# Editing a nanobody against a bacterial dipeptidyl-peptidase SH3 domain-containing protein

The target, from Sphingomonadaceae, possibly one domain of the full protein: MALDPRTHAARRDLADIRLAEYVFAPHYVEPLARIVLRDGVLRESPAADAAIVTHVKAGEAFDLLDTVGETMWGIATQQGLVGYIKAEAIGAGPQEAQA

The starting nanobody, numbered sequentially along its chain: QVQLQESGGGTVQPGGSLKLSCSAAPELAPRIRQEGWFRQAPGQEREFVAGINRYSRLKYYADSVKGRFTISRDNAMNAVYLQMNSVKAEDTAVYYCAAGDGAVIPTGDEDFKYWGQGTQVTVSS

All structures and binding changes described here are computed predictions, not measurements.

## Round 1: Positions 56, 57 and 106

The nanobody's edits are serine 56 to threonine and arginine 57 to glycine in CDR2, and proline 106 to valine in CDR3. The starting design has no reliable pose from which to read contacts. Compared with it, the variant is predicted to bind far better.

Thr56 rests against the target's Leu64 and makes a backbone hydrogen bond with its Arg34. Gly57 grazes target Leu32, while Val106 has no consistent contact. The CDR2 edits may help that loop settle, but none can be credited separately. This variant becomes the parent, the design that receives further edits until one improves on it.

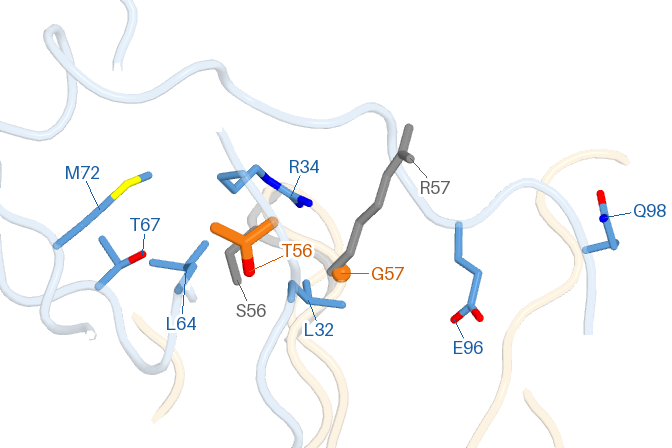
Serine 56 to threonine and arginine 57 to glycine near target Leu32, Arg34 and Leu64, with old side chains gray, new ones orange and target residues blue. The close-ups each come from a single predicted structure, whose polar contacts are dashed; the description keeps to bonds found in a majority of the models.

## Round 2: Positions 54, 100 and 103

The edits are arginine 54 to leucine in CDR2, and glycine 100 to serine and alanine 103 to asparagine in CDR3. None of the old residues steadily touches the target. The model suggests that affinity ends up far lower.

No dependable pose emerges. Lost contacts cannot explain this, though altered loop shape might. The parent stays.

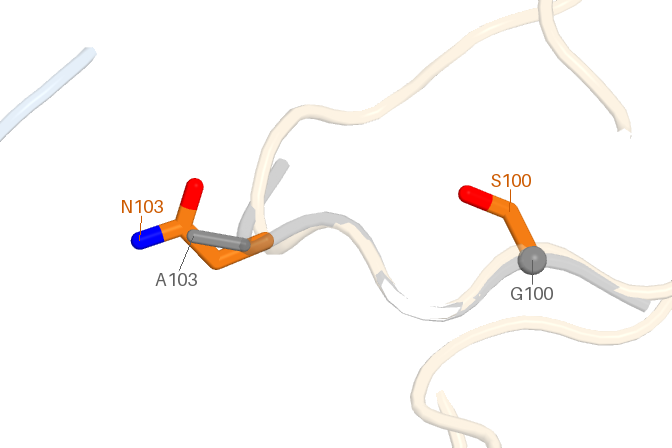
Alanine 103 to asparagine and glycine 100 to serine, overlaid on the parent's pose, with no target residue near enough to draw.

## Round 3: Position 105

The edit is isoleucine 105 to threonine, at a CDR3 position with no regular target contact. The predicted strength of binding shrinks sharply.

The model can no longer place the nanobody with confidence, for reasons the contacts do not reveal. The edit is dropped.

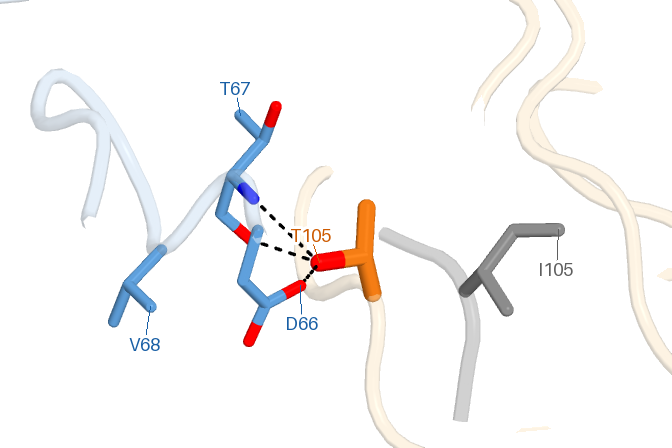
Isoleucine 105 to threonine, with target Asp66, Thr67 and Val68.

## Round 4: Positions 54, 104 and 113

This round combines arginine 54 to leucine with valine 104 to glutamine and lysine 113 to glycine in CDR3. Only Val104 reaches the target, brushing its Thr67 and Gly69. Against the parent, modelled binding is judged far better.

Gln104 keeps those light contacts and also brushes target Val68, while Leu54 and Gly113 hold none. So small a contact change hardly explains the gain. Shedding positive charge might help, but no edit is isolated. All three pass into the new parent.

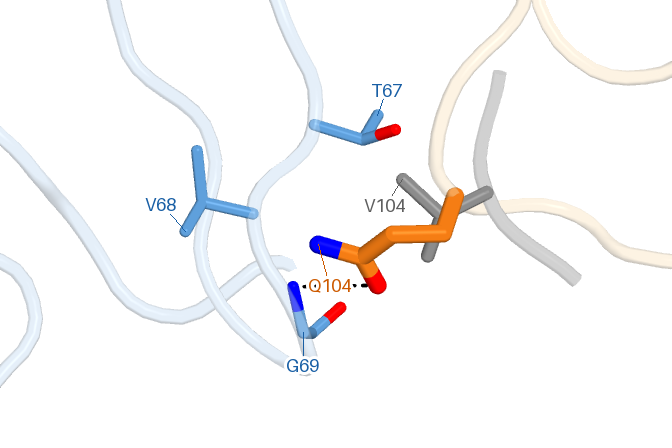
Valine 104 to glutamine, with target Thr67, Val68 and Gly69.

## Round 5: Position 55

The edit is tyrosine 55 to phenylalanine, removing the hydroxyl from a CDR2 residue that leans on target Ala92. The model suggests that affinity stays about where it was.

Phe55 has no lasting target contact, so both the hydroxyl and the Ala92 contact appear dispensable. The parent keeps tyrosine.

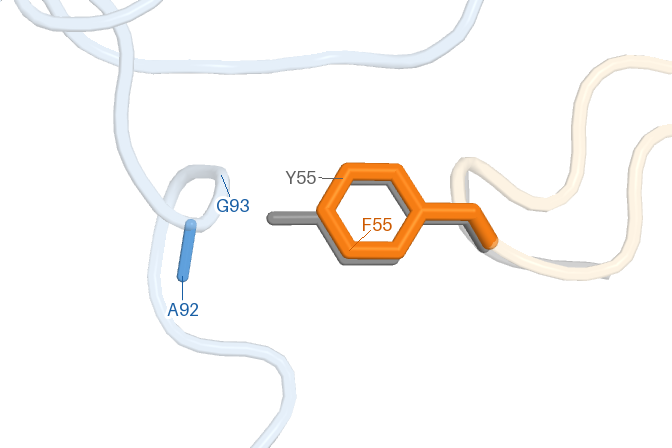
Tyrosine 55 to phenylalanine, with target Ala92 and Gly93.

## Round 6: Position 103

The edit is alanine 103 to tyrosine, where the alanine makes no steady contact. The computed strength of binding shrinks.

Tyr103 only skims target Thr67. The ring may burden the loop while burying too little surface to compensate. Alanine stays.

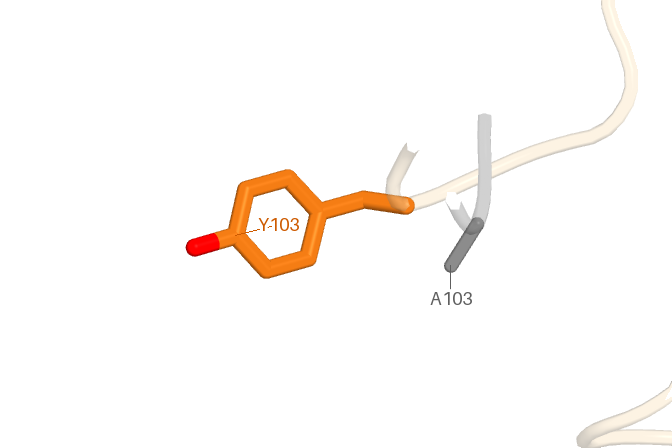
Alanine 103 to tyrosine, with no target residue close enough to draw.

## Round 7: Positions 54, 58 and 107

The edits are leucine 54 to isoleucine, leucine 58 to phenylalanine and threonine 107 to isoleucine. Leu54 has no stable contact, Leu58 in CDR2 nestles among the target's Val29, Leu32, Leu64, Leu65 and Asp66, and Thr107 in CDR3 meets its His27. Predicted binding is judged far worse than the parent's.

The pose becomes uncertain. A rigid ring may not fit the largely hydrophobic patch that holds Leu58, although the other edits could share the blame. None is kept.

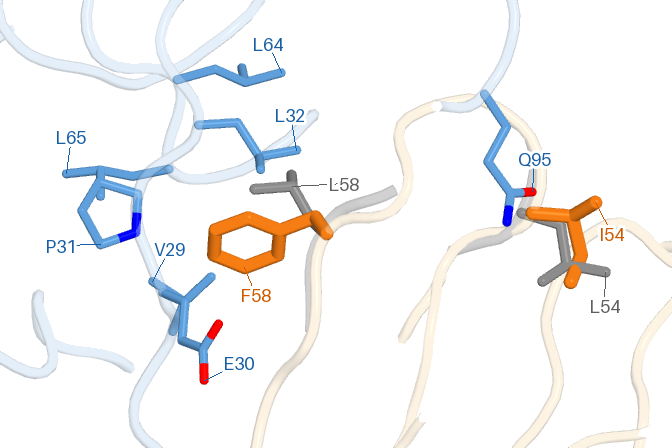
Leucine 58 to phenylalanine and leucine 54 to isoleucine, overlaid on the parent's pose, with target Val29, Leu32, Leu64 and Leu65.

## Round 8: Positions 54, 60 and 107

The edits are leucine 54 to tryptophan, tyrosine 60 to isoleucine and threonine 107 to serine. Tyr60, in CDR2, lies against the target's Leu14 and Val29 and hydrogen-bonds to its Asp66. Thr107 touches target His27, and Leu54 has no steady partner. The model suggests a large fall in affinity.

No reliable pose remains. Isoleucine cannot supply tyrosine's side-chain hydrogen bond, which is one plausible cause among the three edits. The parent is unchanged.

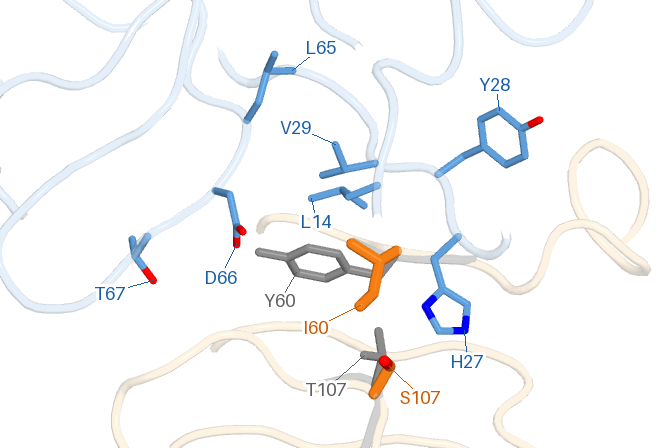
Tyrosine 60 to isoleucine and threonine 107 to serine, overlaid on the parent's pose, with target Leu14, His27, Val29 and Asp66.

## Round 9: Position 58

The edit is leucine 58 to methionine, trading the branched side chain in the target's hydrophobic patch for a longer, more flexible one. The expected strength of binding shrinks greatly.

Met58 retains target Leu32, Leu64, Leu65 and Asp66 but loses Val29, and the nanobody's Tyr60 loses its hydrogen bond to Asp66. In the framework, Tyr61 gains contact with target Ile17 and a hydrogen bond to target Glu30, and Asp63 gains one to target Tyr28. These gains seem not to repay the disturbed CDR2 fit, so leucine stays.

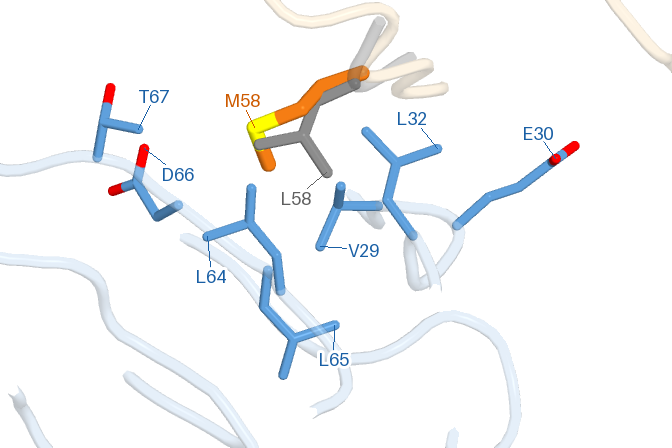
Leucine 58 to methionine, with target Val29, Leu32, Leu64, Leu65 and Asp66.

## Round 10: Position 57

The edit is glycine 57 to lysine, where the glycine only grazes target Leu32. Next to the parent, the variant is predicted to bind far worse.

Lys57 presses more fully on Leu32, so more contact need not be better. The loop may need glycine's small size or its freedom to adopt unusual backbone angles. Glycine remains.

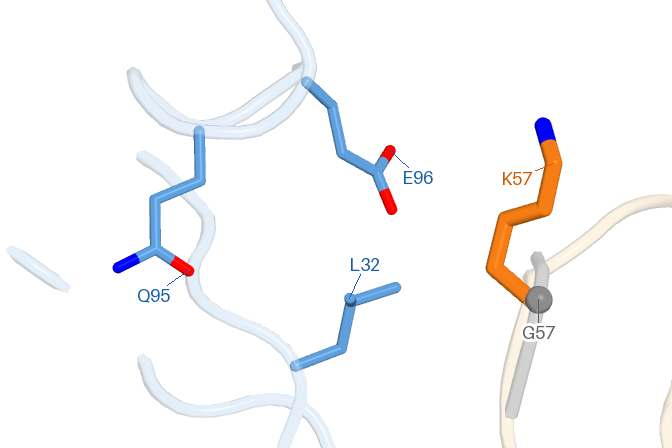
Glycine 57 to lysine, with target Leu32, Gln95 and Glu96.

## Round 11: Positions 56, 58 and 60

The edits are threonine 56 to serine, leucine 58 to serine and tyrosine 60 to histidine. Between them, the old residues cover the target's hydrophobic patch and hydrogen-bond to its Arg34 and Asp66. The model suggests that affinity is left far lower.

The variant has no convincing pose. Each replacement is smaller and more polar, probably leaving too little nonpolar surface to bury. The edits are discarded.

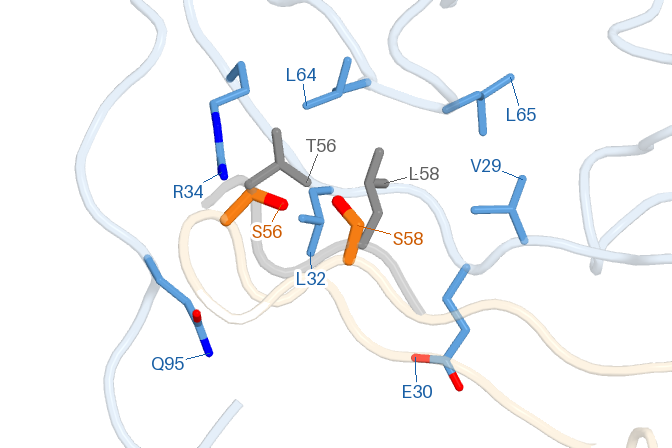
Leucine 58 to serine and threonine 56 to serine, overlaid on the parent's pose, with target Val29, Leu32, Arg34 and Leu64.

## Round 12: Positions 58, 59 and 60

The edits are leucine 58 to phenylalanine, lysine 59 to leucine and tyrosine 60 to arginine. Leu58 and Tyr60 both touch target Val29 and Asp66, while Lys59 hydrogen-bonds to target Glu30, backbone to backbone. Modelled binding strength drops steeply.

Again the placement is unreliable. Arginine could in principle pair with Asp66, but it is probably a poor substitute for a ring against Leu14 and Val29. The individual effects cannot be separated, and the parent stands.

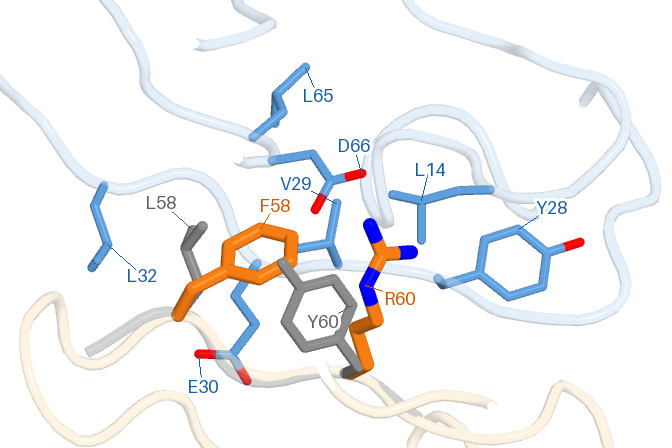
Leucine 58 to phenylalanine and tyrosine 60 to arginine, overlaid on the parent's pose, with target Leu14, Val29, Leu32 and Asp66.

## Round 13: Position 60

The edit is tyrosine 60 to leucine, replacing the residue that touches target Leu14 and Val29 and bonds to Asp66. Computed binding is judged far worse than the parent's.

Leu60 keeps both hydrophobic partners and adds target His27, and the nanobody's Tyr61 gains a hydrogen bond to target Glu30. The Asp66 bond is gone, however, suggesting that hydrophobic contact alone is insufficient here. Tyrosine stays.

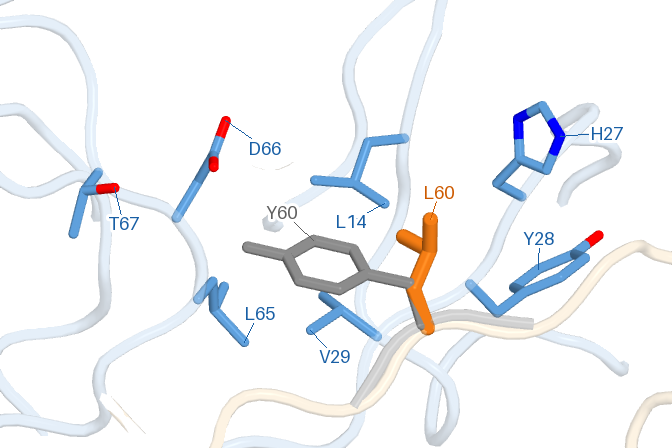
Tyrosine 60 to leucine, with target Leu14, His27, Val29 and Asp66.

## Round 14: Positions 54, 55 and 58

The edits are leucine 54 to valine, tyrosine 55 to phenylalanine and leucine 58 to valine. Leu54 has no firm contact, Tyr55 touches target Ala92, and Leu58 fills the hydrophobic patch. The model suggests far lower affinity.

No trustworthy pose is found. Phe55 was neutral alone, so suspicion falls on the valines, especially Val58, which may be too short to fill the patch. None is retained.

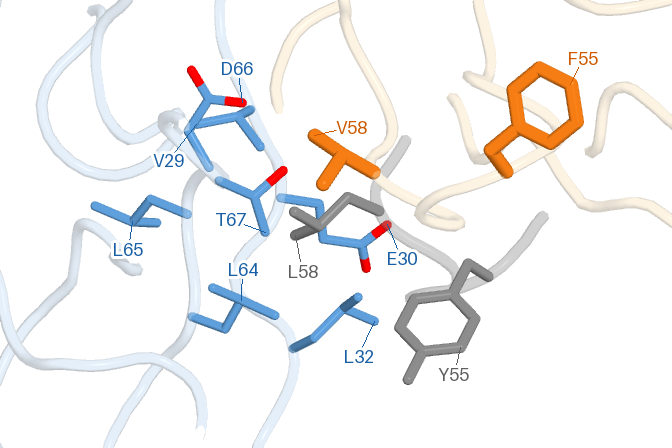
Leucine 58 to valine and tyrosine 55 to phenylalanine, with target Val29, Leu32, Leu64 and Leu65.

## Round 15: Position 58

The edit is leucine 58 to histidine, at the contact with target Val29, Leu32, Leu64, Leu65 and Asp66. Predicted binding strength shrinks markedly.

This edit alone leaves the pose unresolved. A flat, polar ring probably suits the patch in neither shape nor chemistry. Leucine remains.

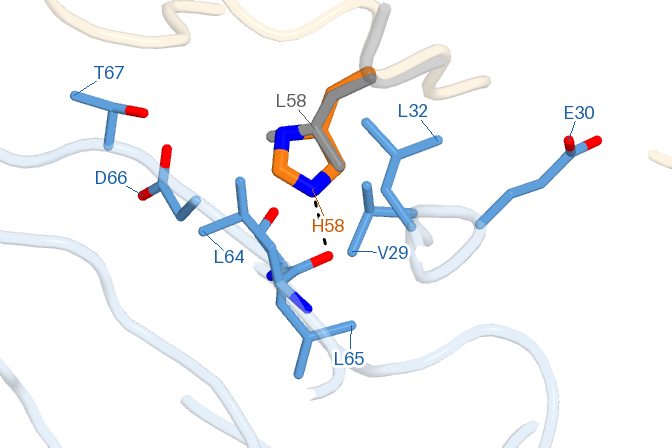
Leucine 58 to histidine, with target Val29, Leu32, Leu64, Leu65 and Asp66.

## Round 16: Position 105

The edit is isoleucine 105 to threonine, now on a parent carrying Leu54, Gln104 and Gly113. Ile105 still has no steady contact. Against this parent, the variant is predicted to bind better.

Thr105 makes no steady contact either, so the contacts do not explain the gain. The reversal from round 3 suggests that the effect depends on other residues, perhaps the adjacent Gln104. Thr105 joins the parent.

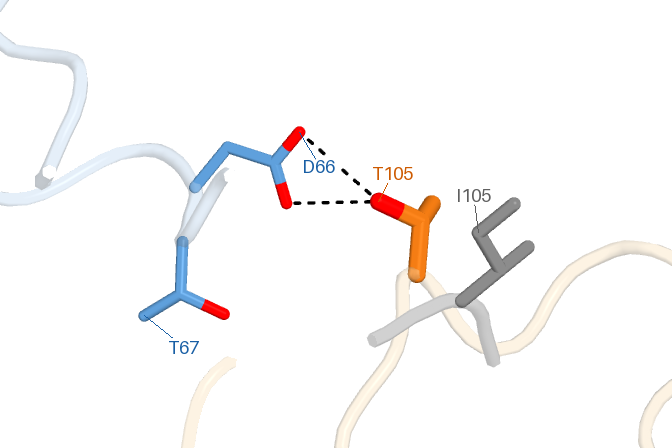
Isoleucine 105 to threonine, with target Asp66 and Thr67.

## Round 17: Position 57

The edit is glycine 57 to valine, at the light contact with target Leu32. The model suggests that affinity is lower than before.

Val57 merely brushes target Leu32 and Gln98. Since both a charged and a nonpolar replacement fare worse, size or backbone freedom seems a likelier explanation than charge alone. Glycine is kept.

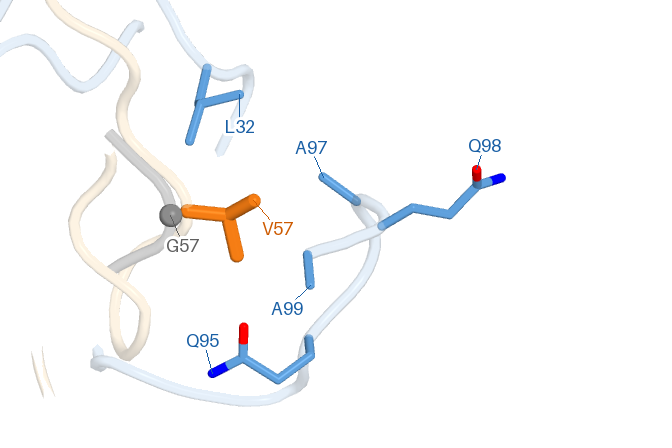
Glycine 57 to valine, with target Leu32, Gln95 and Gln98.

## Round 18: Positions 53, 59 and 105

The edits are asparagine 53 to glutamine, lysine 59 to leucine and threonine 105 to leucine. Asn53 in CDR2 skims target Thr67, Lys59 shares a backbone hydrogen bond with target Glu30, and Thr105 has no regular partner. Expected binding strength falls a long way.

The model finds no secure pose. Leucine could still make the backbone bond at 59, so the contacts point to no clear culprit. The parent stays.

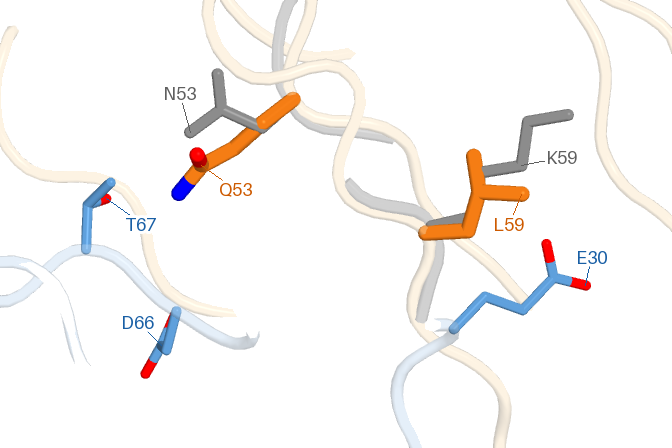
Lysine 59 to leucine and asparagine 53 to glutamine, overlaid on the parent's pose, with target Glu30, Asp66 and Thr67.

## Round 19: Position 60

The edit is tyrosine 60 to leucine, this time alongside Thr105. Tyr60 still touches target Leu14 and Val29 and bonds to Asp66. Predicted binding is judged far worse than the parent's.

Leu60 keeps the hydrophobic contacts without the hydrogen bond. The pose shifts, and the nanobody's Thr56 comes away from target Leu64, suggesting that Tyr60 helps hold CDR2 in place. Tyrosine stays.

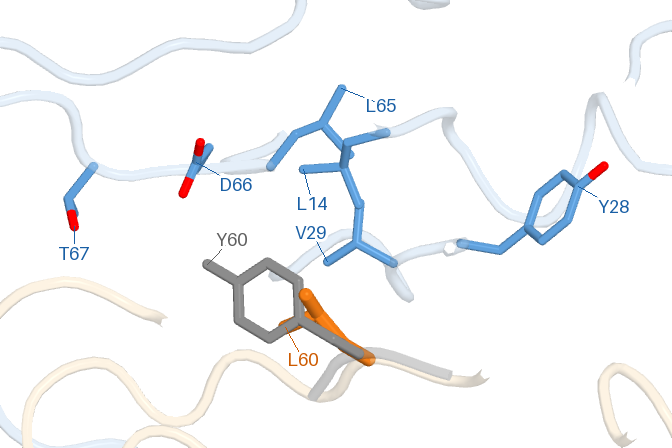
Tyrosine 60 to leucine, with target Leu14, Val29 and Asp66.

## The resulting design

The best design comes from round 16 and carries Leu54, Thr56, Gly57, Gln104, Thr105, Val106 and Gly113. It has a confidently modelled interface and is predicted to bind far better than the start.

Its sequence: QVQLQESGGGTVQPGGSLKLSCSAAPELAPRIRQEGWFRQAPGQEREFVAGINLYTGLKYYADSVKGRFTISRDNAMNAVYLQMNSVKAEDTAVYYCAAGDGAQTVTGDEDFGYWGQGTQVTVSS

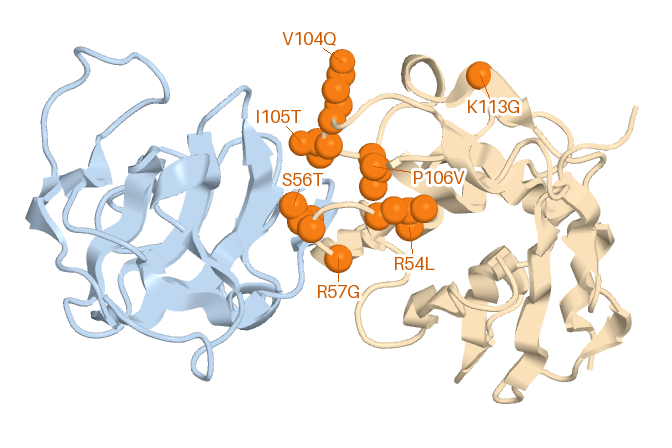
The whole final complex, with the target pale blue, the nanobody pale orange and side chains that differ from the start as orange spheres.

## What this target wants from a binder

The predictions favor an interface built on CDR2 and the adjoining framework. Position 58 does best with leucine, whose branched, nonpolar shape appears to match the target strands around Val29, Leu32, Leu64 and Leu65. Position 60 favors tyrosine, with a ring for target Leu14 and Val29 and a hydroxyl for Asp66. Glycine is preferred at 57, and Thr56 contacts target Leu64 and Arg34.

Backbone hydrogen bonds join the nanobody's Lys59, Tyr61 and Asp63 to target Glu30, Tyr28 and Pro26, respectively. Asp63 also touches target Phe24 and Tyr28, Lys66 lies against target Ala20 and Tyr28, and both Phe48 and Thr107 meet target His27. None of these side chains is varied alone, so their preferences remain open.

The predictions argue against lysine or valine at 57, methionine or histidine at 58, leucine at 60 and tyrosine at 103. They favor preserving the CDR2 fit over adding contacts, and judging edits outside the interface in context, since threonine at 105 helps one parent and harms another.